Target, a filamentous hemagglutinin N-terminal domain-containing protein from Campylobacter jejuni (possibly a single domain of it): MLYQVGGGKFTHGTSGTIHTSGNTVTITGKGQNHVIQWGGGFNIAQGESVNFTTSGKNYLNIAYQKDASKINGALNGGNNNIFLVNPMGVLIGKTGTITAGKFVASTTPLNDENVKTFFKARS

Starting design, a 64-residue minibinder: MPSKYRIEVYDAKTNRLLKEEIVTASKIKLTIKKDGLVRIETDDQIITLKDKDKPWYVIIERID

The site centred on two target strands, V90 to I92 and K102 to S106, and their adjoining loops. Binder strand 3 paired with the first through backbone hydrogen bonds from L30 and I32, and binder strand 6 paired with the second through V58 and I60. Around these bonds, binder side chains met nonpolar target residues such as M88, L91, I92, V104 and A105.

All structures and binding changes described here were computed predictions, not measurements. Each candidate was made from, and compared with, the current lead, meaning the best design up to that point.

## Candidate 1: K13Q + I32Y

Binder K13, in a loop, had no stable target contact, while I32 in strand 3 rested against target A105 and T107. With K13Q + I32Y, the design ranked far worse and was dropped. It could not be placed reliably on the target, so no contacts were available to explain the loss.

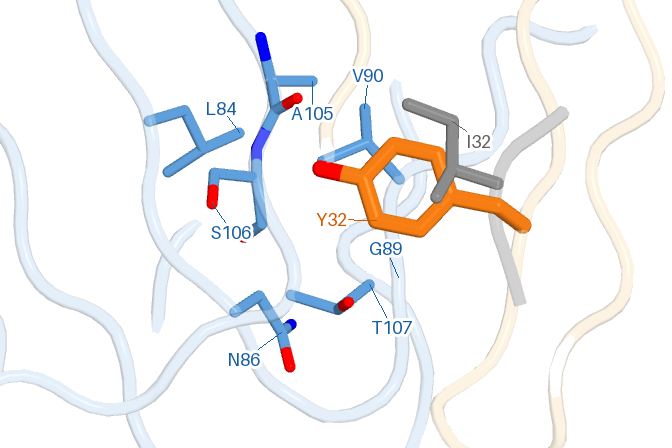
I32Y near target V90, A105 and T107, with the old side chain in gray, the new one in orange and target residues in blue. In every panel, a dashed line is a polar contact in that particular model; the text counts only contacts that most of the models share.

## Candidate 2: N15D + D51E

N15D + D51E changed a loop residue and a strand 5 residue, neither in steady contact with the target. The candidate came out far ahead in the prediction and became the current lead. D15 formed a salt bridge with R122 on a target helix, whereas E51 still made no lasting contact. The new charge pair was the likelier cause, although neither replacement was tested alone.

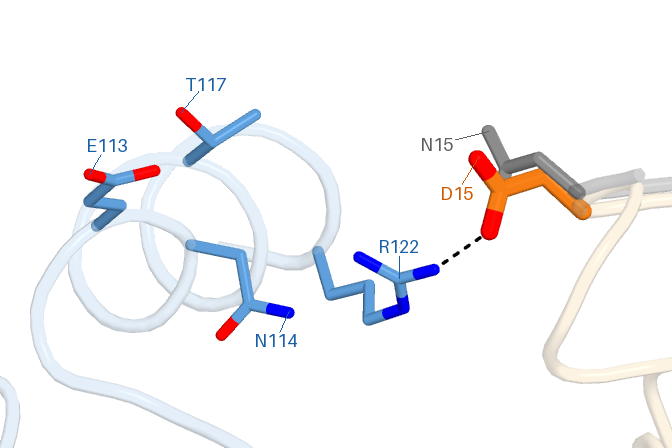
N15D with target E113, N114, T117 and R122.

## Candidate 3: K27N

In the current lead, binder loop residue K27 only grazed the target from K94 to T97. K27N put a short, neutral amide in its place, and the modelled interaction became much weaker. No dependable binding arrangement emerged. The lysine's faint contacts did not account for so large an effect.

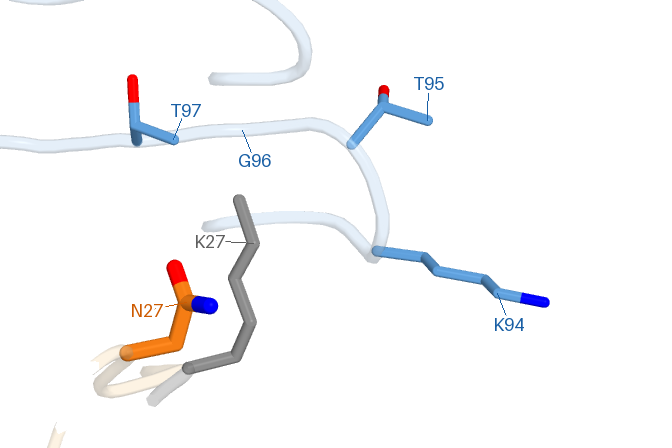
K27N beside target K94, T95, G96 and T97.

## Candidate 4: K33Q + K34R

Binder K33 in strand 3 lay against target L91, and K34 in the following loop against target M88. K33Q + K34R ranked far worse, leaving the binder's position uncertain. Lysine's flexible hydrocarbon stem may have suited these nonpolar neighbours better than side chains ending in an amide or a broad guanidinium, but the two effects could not be separated.

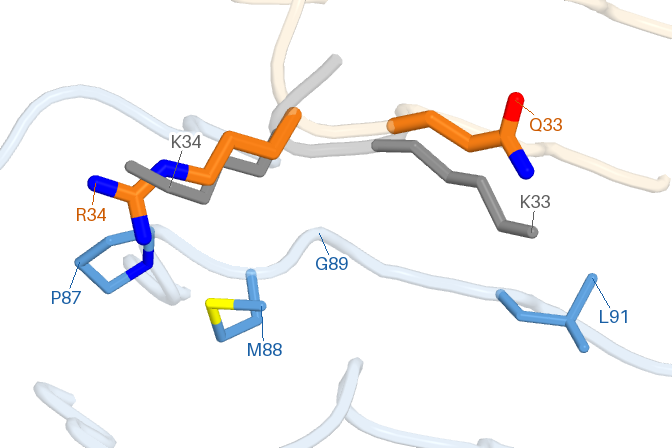
K33Q + K34R with target P87, M88, G89 and L91.

## Candidate 5: I32V

I32V removed one carbon from the strand 3 side chain that touched target A105 and T107. The design fell far behind in the prediction. V32 kept the backbone hydrogen bond to target V90 and the contact with T107, but no longer reached A105. Valine was probably too short to fill the space between the target strands.

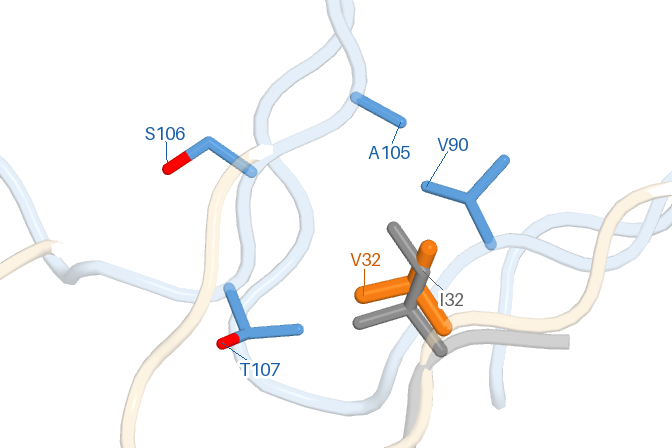
I32V among target V90, A105, S106 and T107.

## Candidate 6: I32Y

I32Y, now made alone, placed an aromatic ring where isoleucine had met target A105 and T107. The modelled interaction weakened sharply, and no credible complex formed. Tyrosine was probably too bulky or too polar for this space, which could also explain the result for candidate 1.

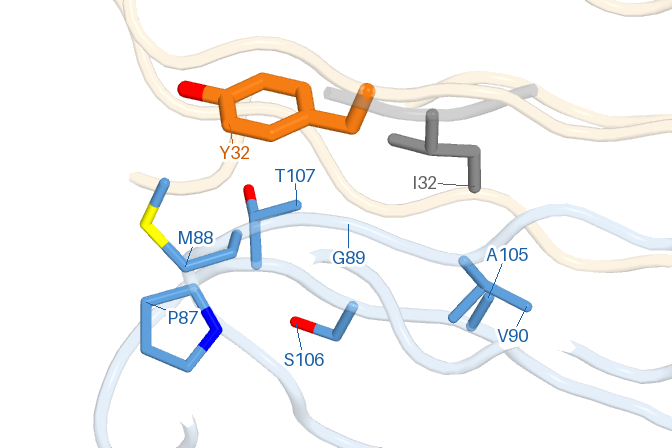
I32Y with target P87 to V90 and A105 to T107.

## Candidate 7: Y57Q

Binder Y57 in strand 6 leaned on target S106 and R122 in the current lead. Y57Q ranked far worse and gave no well-defined placement. An aromatic ring offers a broad, flat surface to an arginine side chain, and the smaller, more flexible glutamine probably could not substitute for it.

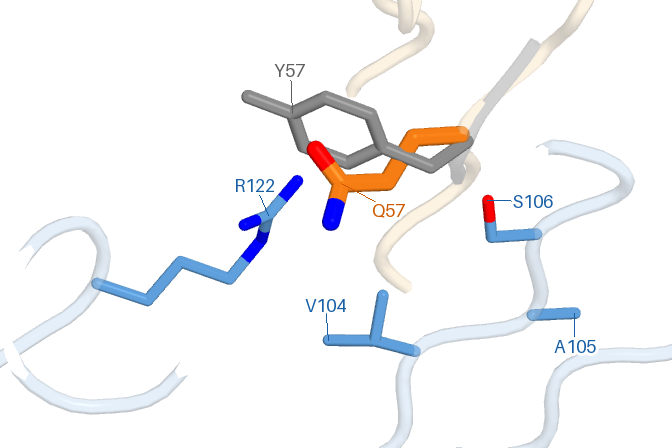
Y57Q near target V104, A105, S106 and R122.

## Candidate 8: K33I + E61I

K33I + E61I exchanged two charged binder residues for isoleucine. K33 had contacted target L91, and E61 in strand 6 had brushed target G101 and K102. The pair came out far behind in the prediction, with the docking unresolved. Isoleucine generally suits strands, but that was not enough here, and either replacement could have been responsible.

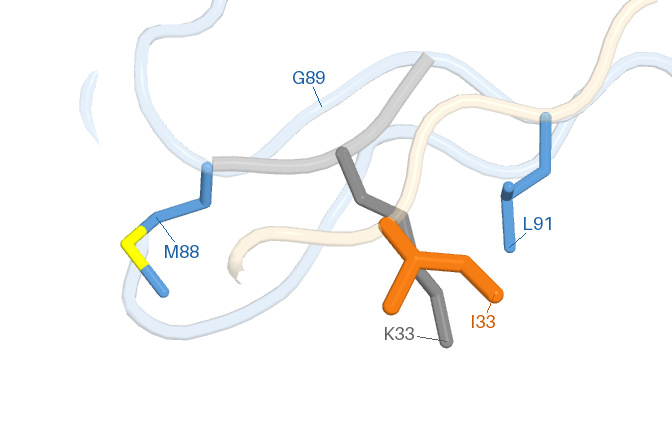
K33I laid onto the earlier design's pose, with target M88, G89 and L91.

## Candidate 9: T31W + V58M

Binder T31 in strand 3 sat against target L91, and V58 in strand 6 shared a backbone hydrogen bond with target A105. T31W + V58M made the modelled interaction far weaker, and its geometry could not be trusted. Both replacements traded compact, β-branched residues for larger ones, which may have crowded the interface or unsettled the pairing strands.

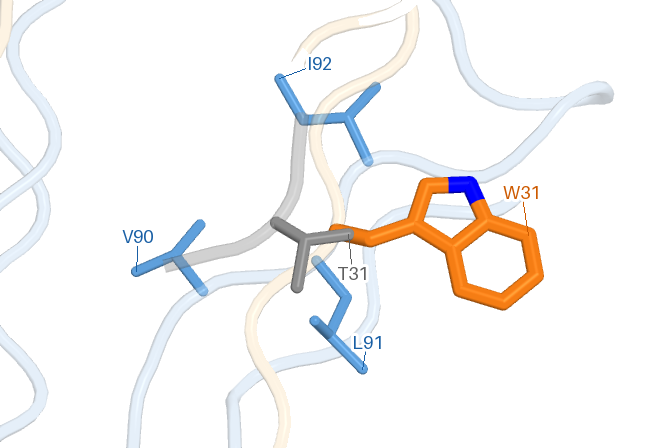
T31W superposed on the earlier design's pose, with target V90, L91 and I92.

## Candidate 10: L30F + P55Y

L30F + P55Y introduced two aromatic rings. Binder L30 had engaged target I92 through both backbone and side chain, while loop residue P55 had skimmed target T107 and T108. The candidate ranked far worse and lacked a reliable binding mode. Crowding by F30 was plausible, but an effect of Y55 could not be excluded.

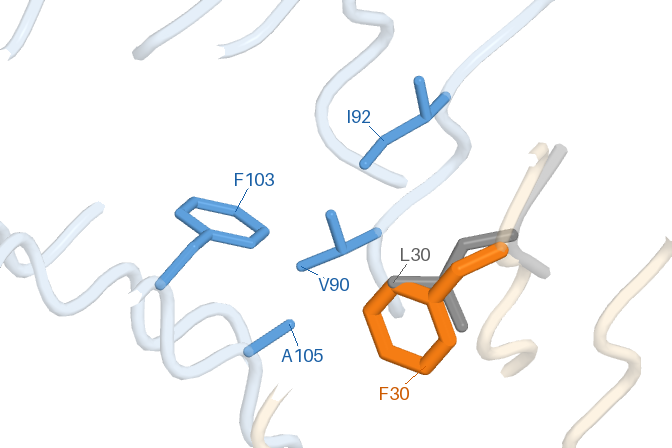
L30F laid onto the earlier design's pose, with target V90, I92, F103 and A105.

## Candidate 11: K27Y + E61N

K27Y + E61N altered two peripheral binder residues, K27 lightly touching target K94 to T97 and E61 lightly touching target G101 and K102. The prediction put this design far behind, without a settled position on the target. Both binder positions had featured in earlier losses, though their sparse contacts did not reveal why.

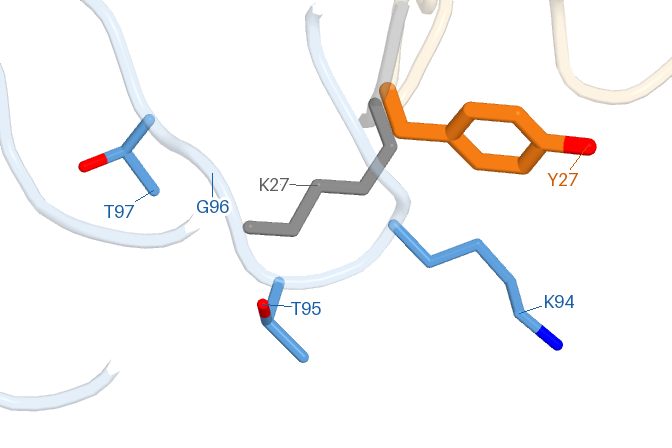
K27Y overlaid on the earlier design's pose, with target K94 to T97.

## Candidate 12: A12V + V58E

Binder loop residue A12 made marginal contact with target T108 and R122, and V58 paired with target A105. After A12V + V58E, the modelled interaction was much weaker and no convincing complex remained. A charged residue with lower strand propensity may have disturbed the pairing at position 58, though A12V could also have contributed.

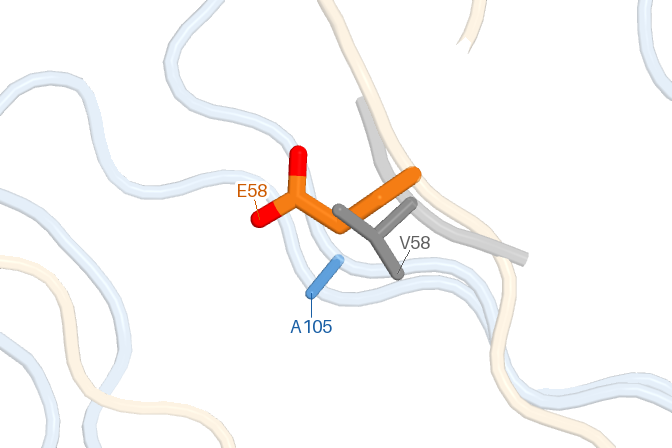
V58E laid onto the earlier design's pose, with target A105.

## Candidate 13: P55R

P55R put a long, positively charged side chain in the loop before strand 6, where proline had scarcely reached target T107 and T108. The design ranked better and became the current lead. R55 hydrogen-bonded to the backbone of target P87 and T107 and lay against T107. Elsewhere, binder K27 gained a hydrogen bond to the backbone of target G96, and binder Y57 to target R122. Arginine's reach and hydrogen-bond donors probably suited the backbone carbonyls of these target loops.

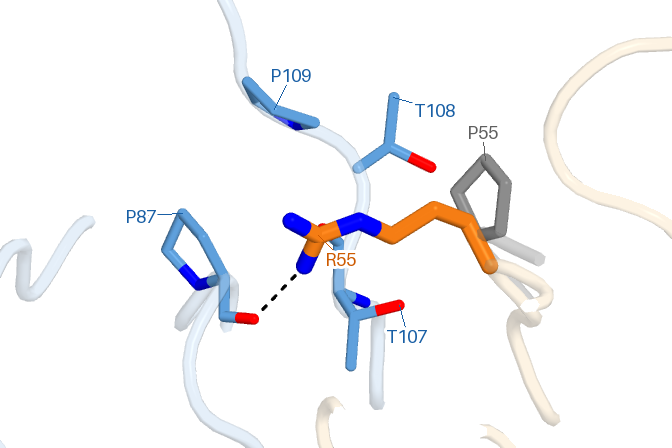
P55R with target P87, T107, T108 and P109.

## Candidate 14: K29H + I32L

Both replacements in K29H + I32L lay in strand 3, where K29 had grazed target I92 and G93 and I32 had contacted target A105 and T107. The modelled interaction grew far stronger, making this the current lead. H29 rested on target K94, while L32 kept the backbone bond to target V90 and touched S106 as well as A105 and T107.

Binder L30 also gained contact with target V90, although hydrogen bonds from binder K27 to target G96 and from binder W56 to target T107 disappeared. Leucine's different branching may have given a closer fit, but its contribution was not separated from that of H29.

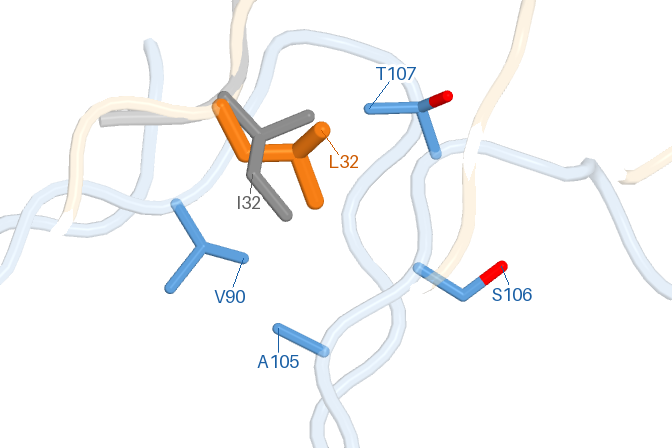
I32L among target V90, A105, S106 and T107.

## Candidate 15: T31I + W56L

Binder T31 contacted target L91, while W56 in strand 6 only skirted target A105 to T107. T31I + W56L ranked about level with the current lead and was not kept. I31 still met L91, and the backbone of L56 hydrogen-bonded with target T107, but binder L30 lost its contact with target V90. These changes may have offset one another.

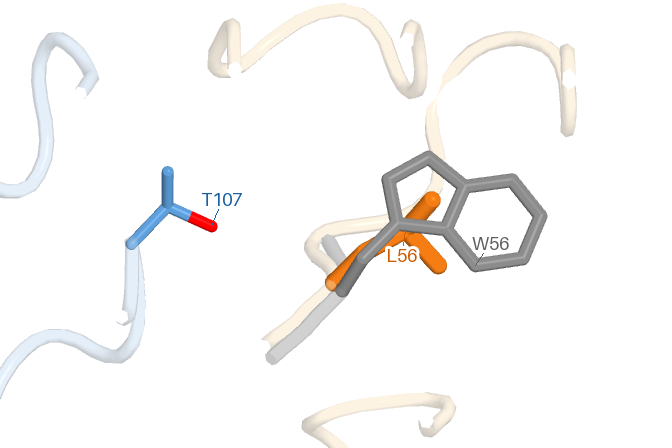
W56L beside target T107.

## Candidate 16: V58L + I59V

V58L + I59V reshaped neighbouring residues in strand 6, where V58 paired with target A105 and I59 lay across target K102 and V104. The candidate came out behind in the prediction. L58 and V59 preserved those interactions, but binder L30 no longer touched target V90. A small shift in fit between the strands was possible, though the contacts did not identify which replacement mattered.

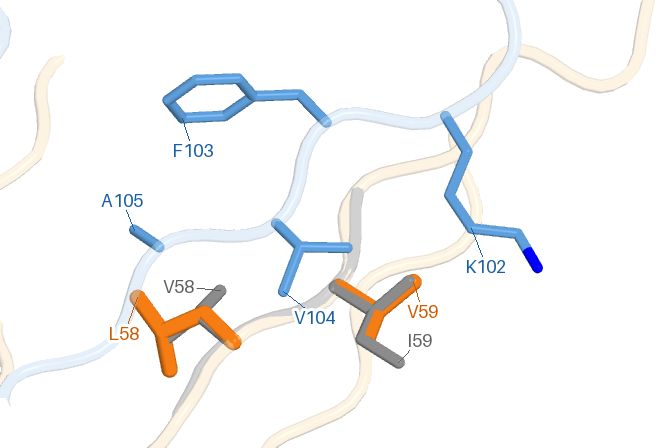
V58L + I59V with target K102, F103, V104 and A105.

## Candidate 17: W56L

W56L alone replaced the tryptophan that lightly touched target A105 to T107. The modelled interaction was essentially unchanged, and the current lead stood. The L56 backbone again bonded with target T107, and binder H29 gained contact with target G93, while binder L30 lost target V90. The tryptophan ring therefore seemed dispensable, and comparison with candidate 15 suggested that T31I was also roughly neutral.

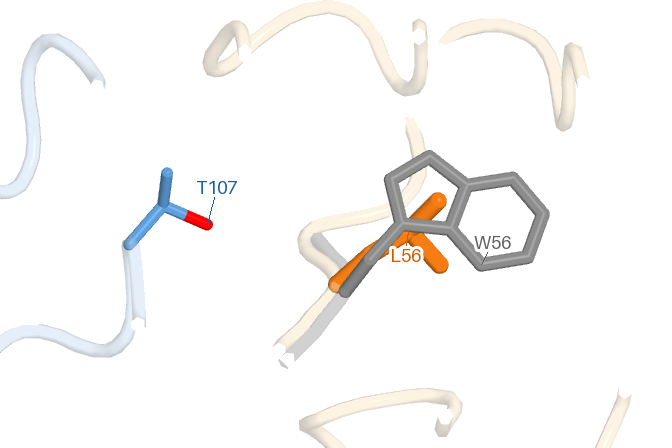
W56L shown with target T107.

## The resulting design

Candidate 14 was the best design overall. It carried N15D + K29H + I32L + D51E + P55R and ranked far better than the start, with a confidently predicted interface.

Final sequence: MPSKYRIEVYDAKTDRLLKEEIVTASKIHLTLKKDGLVRIETDDQIITLKEKDKRWYVIIERID

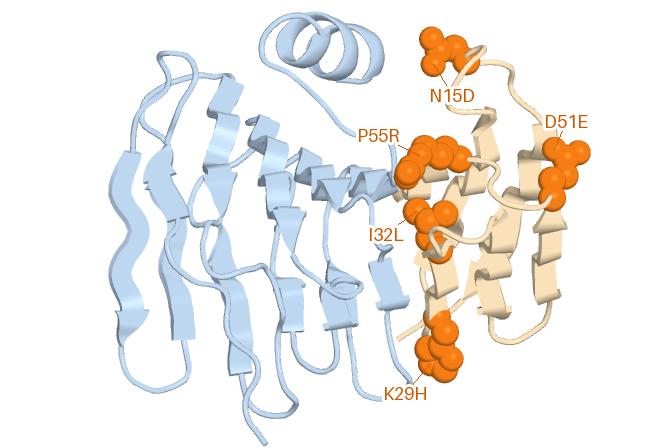
The whole final complex, with the target in pale blue, the binder in pale orange and side chains that differ from the start as orange spheres.

## What the predictions favored

The predictions favored a binder that paired with both target strands, using the backbone of positions 30 and 32 against target I92 and V90, and of 58, 60 and 62 against target A105, F103 and G101. Binder position 32 called for a medium-sized aliphatic side chain, leucine in the best design, with valine apparently too small and tyrosine too large. Further nonpolar contact came from binder L30 and I59, with threonine or isoleucine at 31 against target L91.

Around this core, the preferred binder residues were arginine at 55, reaching the target's loop backbone, and tyrosine at 57, beside target R122. Aspartate at 15, also facing R122, and histidine at 29, against target K94, each arrived as part of a favorable pair.

The replacements to avoid on direct evidence were K27N, I32V, I32Y and Y57Q. Designs with large aromatics at binder positions 30 or 31, or with replacements at K33, K34, V58 or E61, also ranked worse, but these were tested only in pairs and their individual costs remained uncertain.